Researcher: The target is the multifunctional methyltransferase subunit TRM112-like protein from Myxobolidae. The site is a largely helical surface that mixes hydrophobic and polar side chains, and the binder is a nanobody.

Target sequence: MKLLVHNILKSNDPASKIGYPLKLQIDEKTELHINYNANTIKNLLTKIDYGVLCDVSRIAGYDKLPDMLPSPDQQDEEFLKMVHHALLEIDVVEGSLEDPDTGRVYQIHNGIPNMIIEFSHVKF

Starting nanobody: QVQLQESGGGLVQPGGSLRLSCAASGSISYPFDMGWYRQTPGNQRELVATIIKGRKKTYADSLKGRFTISRENAENTVYLQMNSLKPEDTAIYYCKYGIVSADGEFQEYWGQGTQVTVSS

Structure prediction before any mutation:
């Protein structure tokens, strides 16, 4: 699971009020090489929750992102490459995602978050 | 593959209203943003409105208050309510859908467009 996917995901739990961000636990991660494209990163920066990216990038052991999103005129190529690395080059292979409202846990296996809600454990 | 189908365009008098809809079908892994763009002849497509991550609405500054973007909770359908239409709103309106694939790659899909004509 790339951290870009984490930034998008919301809980499917019907009992959840907000369900975002999901609490990330990493059991295994890997680093990828993805070709850098400045225009792609600039576009994504207008759409992502930057604070959430900073939080989960630190959980993944990547602490180079500034705490606050720089103004557009301060978003130089060095900054854009740091965002590119955090969003696209950190892959969570094994771990979990937790709904912050209900505590429902979704497993990450082979880099794929399982967002399906099973009925086999319904109380009562 | 993702397919987008726009509907609701047509001819309307100044001050009138239209509601555009865009239905998405196919393999949709992680919907990221859904929105509307418009294009007049000889010009680039310009942003009208988007919904980012199913919750954050963004509008072109000049259109805020006249146009409202919305979506159905159950389905991959986005709407554009256009009120107080003016001749300068005459354009082809395109639905755009940004999706992150299961492999985490960002992909954009465009509809075929629907004509909106505002004239007396």
């Amino acid at each position: 699971m790339k951290l870009l996917v984490h930034n998008i995901l919301k809980s499917n739990d019907p009992a959840s009020k907000i369900g975002y961000p999901l609490k990330l636990q990493i059991d295994e991660k890997t680093e990828l090489h993805i070709n850098y494209n400045a225009n792609t990163i600039k576009n994504l920066l207008t759409k992502i929750d930057y604070g959430v990216l900073c939080d989960v990038s630190r959980i993944a052991g990547y602490d180079k992102l500034p705490d606050m999103l720089p103004s557009p005129d301060q978003q130089d190529e060095e900054f854009l490459k740091m965002v590119h690395h955090a969003l696209l080059e950190i892959d969570v292979v094994e771990g979990s995602l937790e709904d912050p409202d209900t505590g429902r846990v979704y497993q990450i296996h082979n880099g794929i978050p399982n967002m399906i809600i099973e009925f086999s454990h319904v109380k009562f | 593959q993702v397919q987008l189908q726009e509907s609701g365009g047509g001819l309307v008098q100044p001050g009138g209203s239209l509601r555009l809809s865009c239905a998405a079908s196919g393999s949709i892994s992680y919907p990221f943003d859904m929105g509307w763009y418009r294009q007049t002849p000889g010009n680039q497509r310009e942003l009208v409105a988007t919904i980012i991550k199913g919750r954050k609405k963004t509008y072109a500054d000049s259109l805020k208050g006249r146009f409202t973007i919305s979506r159905e909770n159950a389905e991959n359908t986005v709407y554009l309510q256009m009120n107080s239409l003016k001749p300068e709103d005459t354009a082809i309106y395109y639905c755009k859908y940004g999706i992150v694939s299961a492999d985490g790659e960002f992909q954009e899909y465009w509809g075929q467009g629907t004509q909106v004509t505002v004239s007396s």

How do they meet?

Modeller: The structures and outcomes here are all computed, not measured. Numbering runs sequentially along each chain, without an antibody scheme. The nanobody's Y30, F32, V100 and F106 cover a hydrophobic patch formed by target L4, V5, I8, L9, L44 and I48. Its D33 forms a salt bridge with target K47.

Researcher: What does K53N+A102L do to the nanobody?

Modeller: It gives a better predicted binder, and both edits are kept. In CDR2, K53 hydrogen-bonds to target N7 and Y20, whereas the shorter N53 rests against target I8 and bonds to its backbone. Binder F106 also gains contact with target K47. Position 102 in CDR3 has no steady contact either way, which points toward N53, but neither edit is isolated.

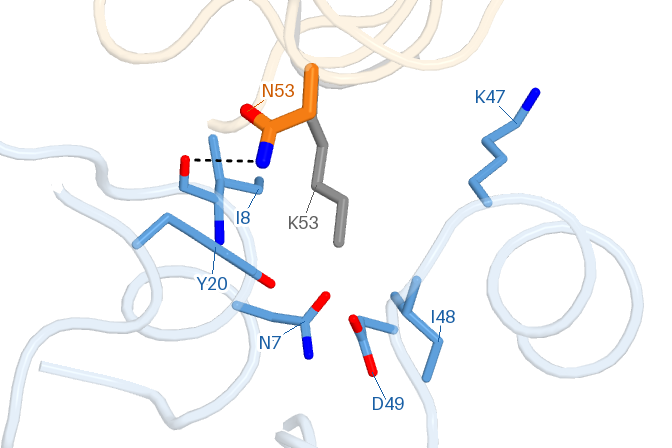
K53N beside target N7, I8, Y20, K47, I48 and D49, with the old side chain gray, the new one orange and target residues blue. The close-ups each come from a single predicted structure, whose polar contacts are dashed; the text follows the consensus of the predictions, so the two can differ.

Researcher: And G104A, in CDR3?

Modeller: That is a far poorer predicted binder, so glycine stays. G104 grazes target K2, L4, V5 and L88, and with alanine the nanobody cannot be placed reliably. There may be no room for a methyl group, or the loop may need glycine's backbone freedom.

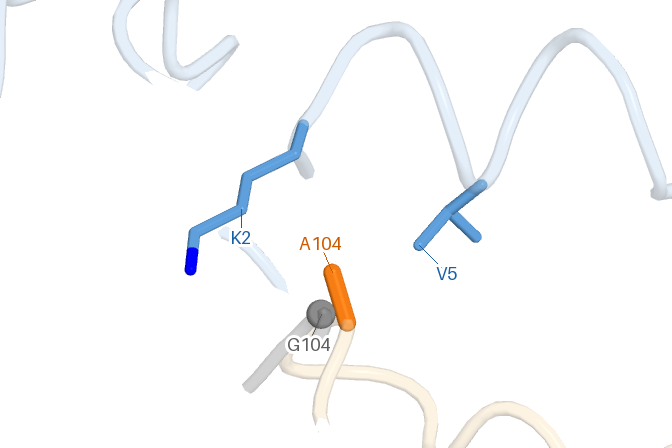
G104A with target K2 and V5.

Researcher: What about Y30T+F106L?

Modeller: Predicted binding is about the same, and the pair is not adopted. In CDR1, threonine gives up tyrosine's contacts with target V5 and L9. In CDR3, leucine keeps target L44 but loses K47. Binder N53, R55 and D103 also lose contacts with target I8, Y20 and K2, respectively. These losses don't explain the level outcome.

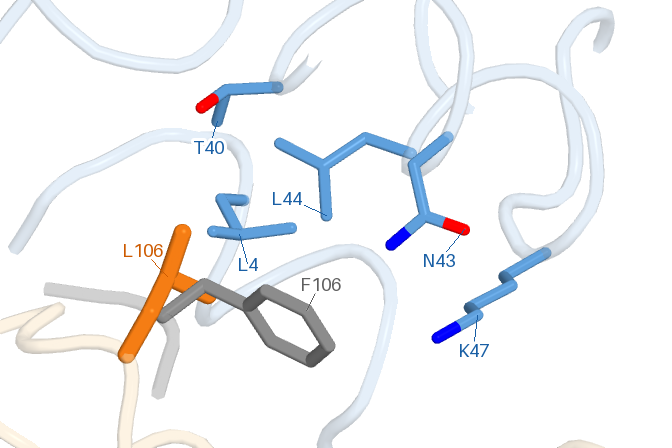
F106L with target L4, T40, N43, L44 and K47.

Researcher: And Y30T alone?

Modeller: It is a poorer predicted binder than the best design so far, and is dropped. Contact with target V5 and L9 disappears, the pose shifts, and binder N53 and F106 no longer lie against target I8 and K47. Threonine is probably too short to replace the ring. F106L apparently offsets that cost in the paired variant, for unclear reasons.

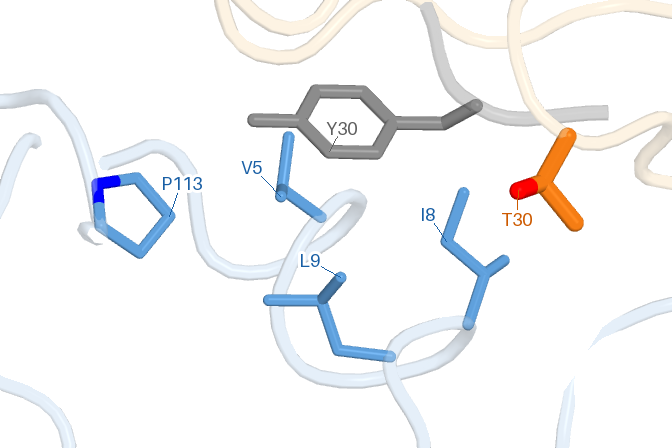
Y30T with target V5, I8, L9 and P113.

Researcher: How does N53F fare?

Modeller: It is a comparable predicted binder, so N53 remains. Phenylalanine loses both the packing and the backbone hydrogen bond with target I8 and finds no lasting replacement. That suggests asparagine's contacts are dispensable.

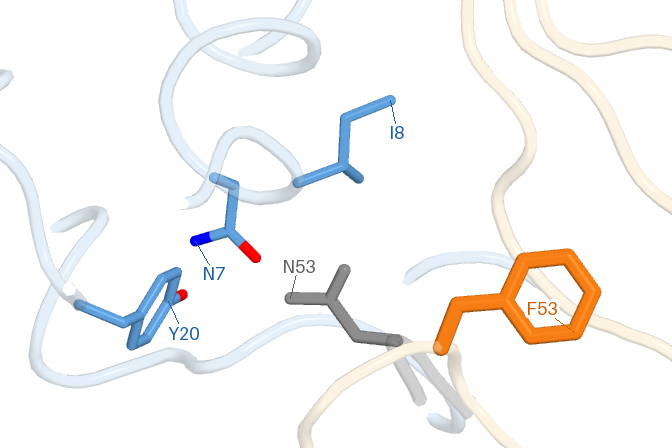
N53F with target N7, I8 and Y20.

Researcher: What happens with G104I?

Modeller: The variant is a far poorer predicted binder and is discarded. Glycine's light contact with target K2, L4, V5 and L88 gives way to an uncertain placement. As with alanine, crowding or loop strain could be responsible, despite the mostly hydrophobic neighbours.

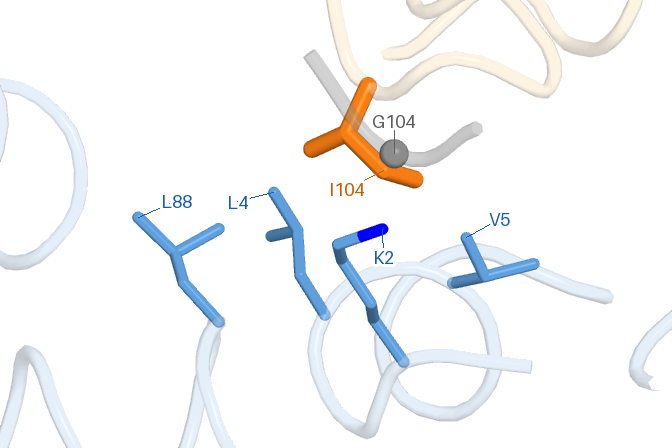
G104I with target K2, L4, V5 and L88.

Researcher: And Y30N?

Modeller: This makes a poorer predicted binder, so tyrosine stays. Asparagine loses target V5 and L9, and the nanobody shifts. Binder D103 and E108 lose hydrogen bonds to target K2 and N43, while F106 leaves target K47. A small polar side chain seems ill suited to this hydrophobic spot.

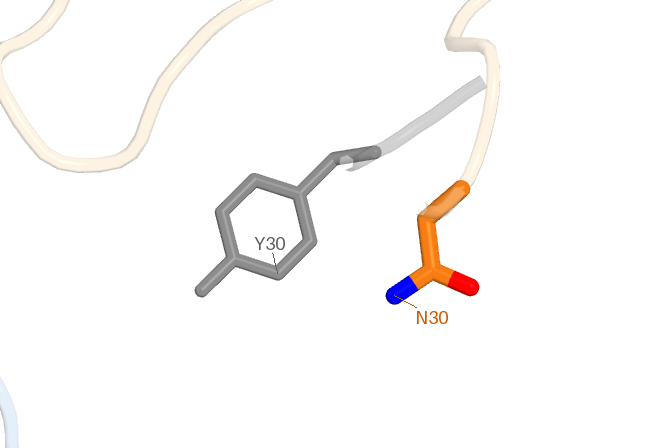
Y30N, with the old binder laid onto the new pose and no target residue near enough to draw.

Researcher: What does F106W do?

Modeller: It yields a far poorer predicted binder and is not kept. Phenylalanine lies against target L44 and K47, but the tryptophan variant has no dependable docking. The larger ring may not fit.

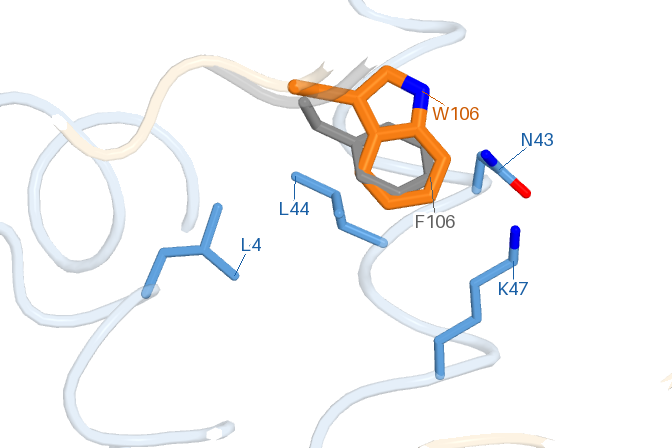
F106W with target L4, N43, L44 and K47.

Researcher: How about Y30T+F32Q, both in CDR1?

Modeller: Together they make a far poorer predicted binder, and neither carries forward. Y30 covers target V5 and L9, and F32 meets target I8, K47 and I48. With both replaced, the complex is uncertain. Lost hydrophobic packing is a plausible cause, though F32Q is not tested alone.

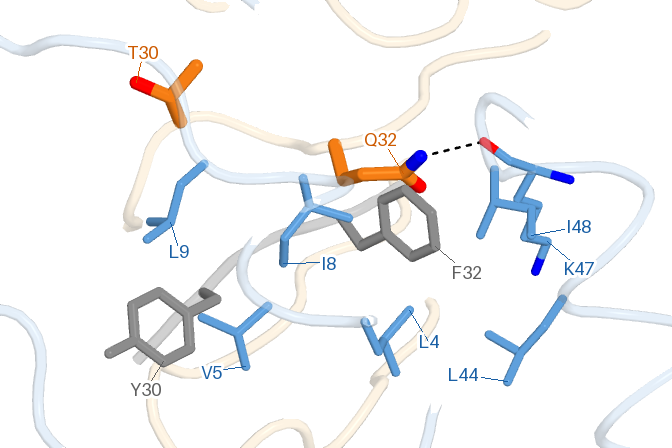
F32Q and Y30T with target L4, V5, I8, L9, L44, K47 and I48.

Researcher: And Y30F+I52A?

Modeller: That pair is a far poorer predicted binder and is set aside. Beforehand, Y30 meets target V5 and L9, and I52 in CDR2 leans on target K47. Afterwards, no trustworthy arrangement emerges. Since phenylalanine keeps the ring, trimming I52 is a reasonable suspect, but tyrosine's hydroxyl could matter too.

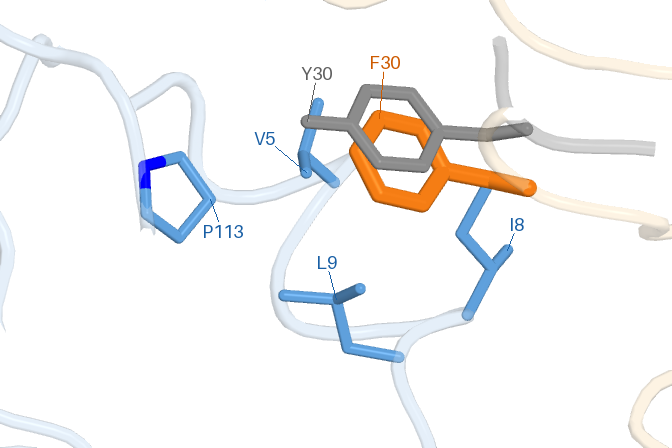
Y30F with target V5, I8, L9 and P113.

Researcher: What about Y30T+I52N?

Modeller: It too is a far poorer predicted binder, leaving the best design so far unchanged. The placement is too uncertain to say what replaces the contacts with target V5, L9 and K47. The drop exceeds that of Y30T alone, suggesting that position 52 needs a hydrophobic side chain against the lysine's hydrocarbon stem.

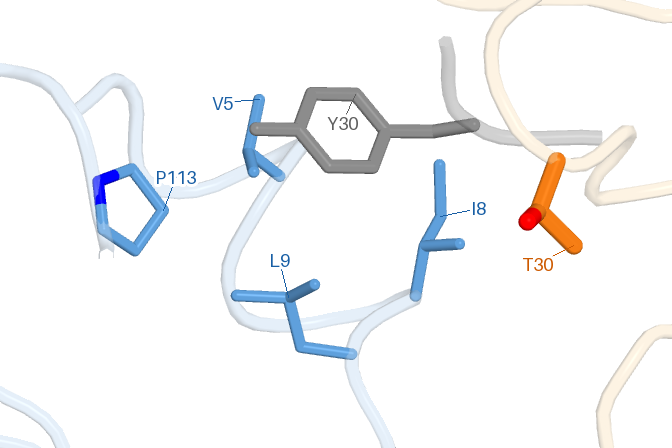
Y30T with target V5, I8, L9 and P113, the variant laid onto the earlier design's pose.

Researcher: And I52L?

Modeller: Predicted binding is essentially unchanged, and I52 stays. Leucine contacts target K47 as isoleucine does, so a different shape seems acceptable when size and hydrophobicity are preserved.

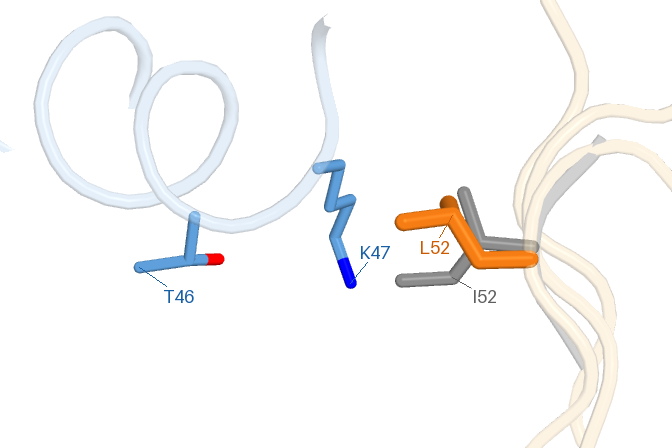
I52L with target T46 and K47.

Researcher: What happens with F32L?

Modeller: The result is a better predicted binder, which becomes the best design so far. Leucine retains phenylalanine's contacts with target I8 and K47 but loses I48. A smaller hydrophobic side chain may settle more comfortably, although the contacts alone don't explain the gain.

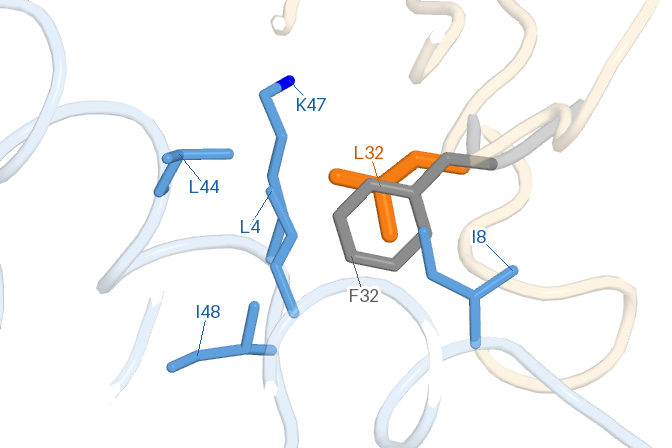
F32L with target L4, I8, L44, K47 and I48.

Researcher: How does P31I, in CDR1, fare?

Modeller: It is a better predicted binder, and the edit carries forward. Both proline and isoleucine only brush target I8, but binder E108 gains a salt bridge with target K47. The benefit may be indirect, with the removal of proline's backbone constraint letting the loops adjust.

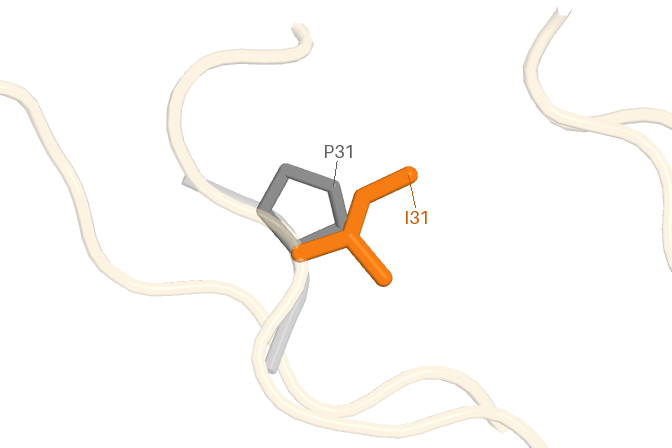
P31I, with no target residue near enough to draw.

Researcher: And E105D, in CDR3?

Modeller: It is about an equal predicted binder, so E105 is retained. Glutamate has no stable target contact, whereas aspartate forms a salt bridge with target K2. Binder N53 also gains a backbone hydrogen bond to target K10. The cost of shedding water from these polar groups may cancel their benefit.

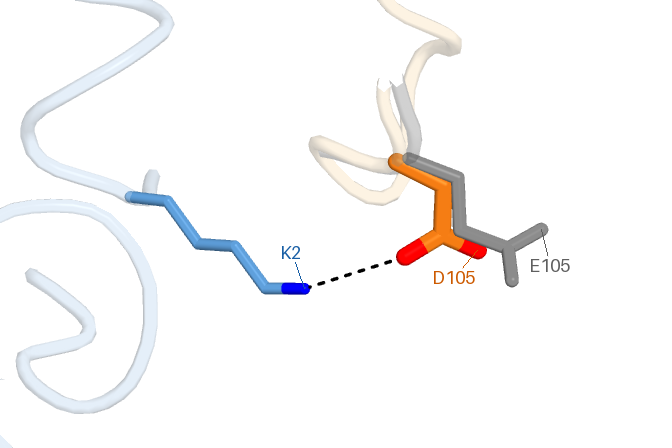
E105D with target K2.

Researcher: Which design is best overall?

Modeller: The one carrying P31I+F32L+K53N+A102L. It is a far better predicted binder than the start, with moderate confidence in its modelled interface.

Final nanobody: QVQLQESGGGLVQPGGSLRLSCAASGSISYILDMGWYRQTPGNQRELVATIINGRKKTYADSLKGRFTISRENAENTVYLQMNSLKPEDTAIYYCKYGIVSLDGEFQEYWGQGTQVTVSS

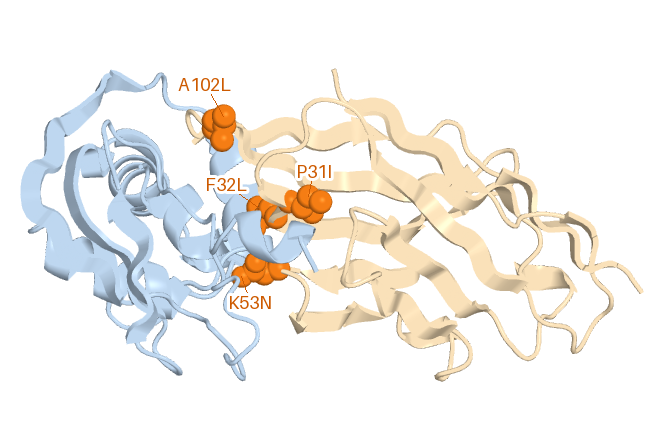
The whole final complex, with the target pale blue, the binder pale orange and side chains that differ from the start as orange spheres.

Researcher: What does this target want from a binder?

Modeller: The predictions favor well-fitted hydrophobic cover. That means binder Y30 over target V5, I8 and L9, leucine at 32 against target I8 and K47, V100 against target L4 and I8, and F106 against target L44 and K47. Isoleucine is preferred to proline at binder position 31.

Target K47 appears to want both kinds of chemistry, with isoleucine or leucine at binder position 52 for packing and D33 and E108 for salt bridges. Binder N53, D103 and E108 add hydrogen bonds to target N7, K2 and N43, although position 53 also tolerates phenylalanine.

The predictions favor keeping glycine at binder position 104, and avoiding tryptophan at 106 and small polar residues at 30. Paired edits also caution against a polar residue at 32 and a small or polar one at 52. An extra salt bridge does not by itself ensure a better predicted binder.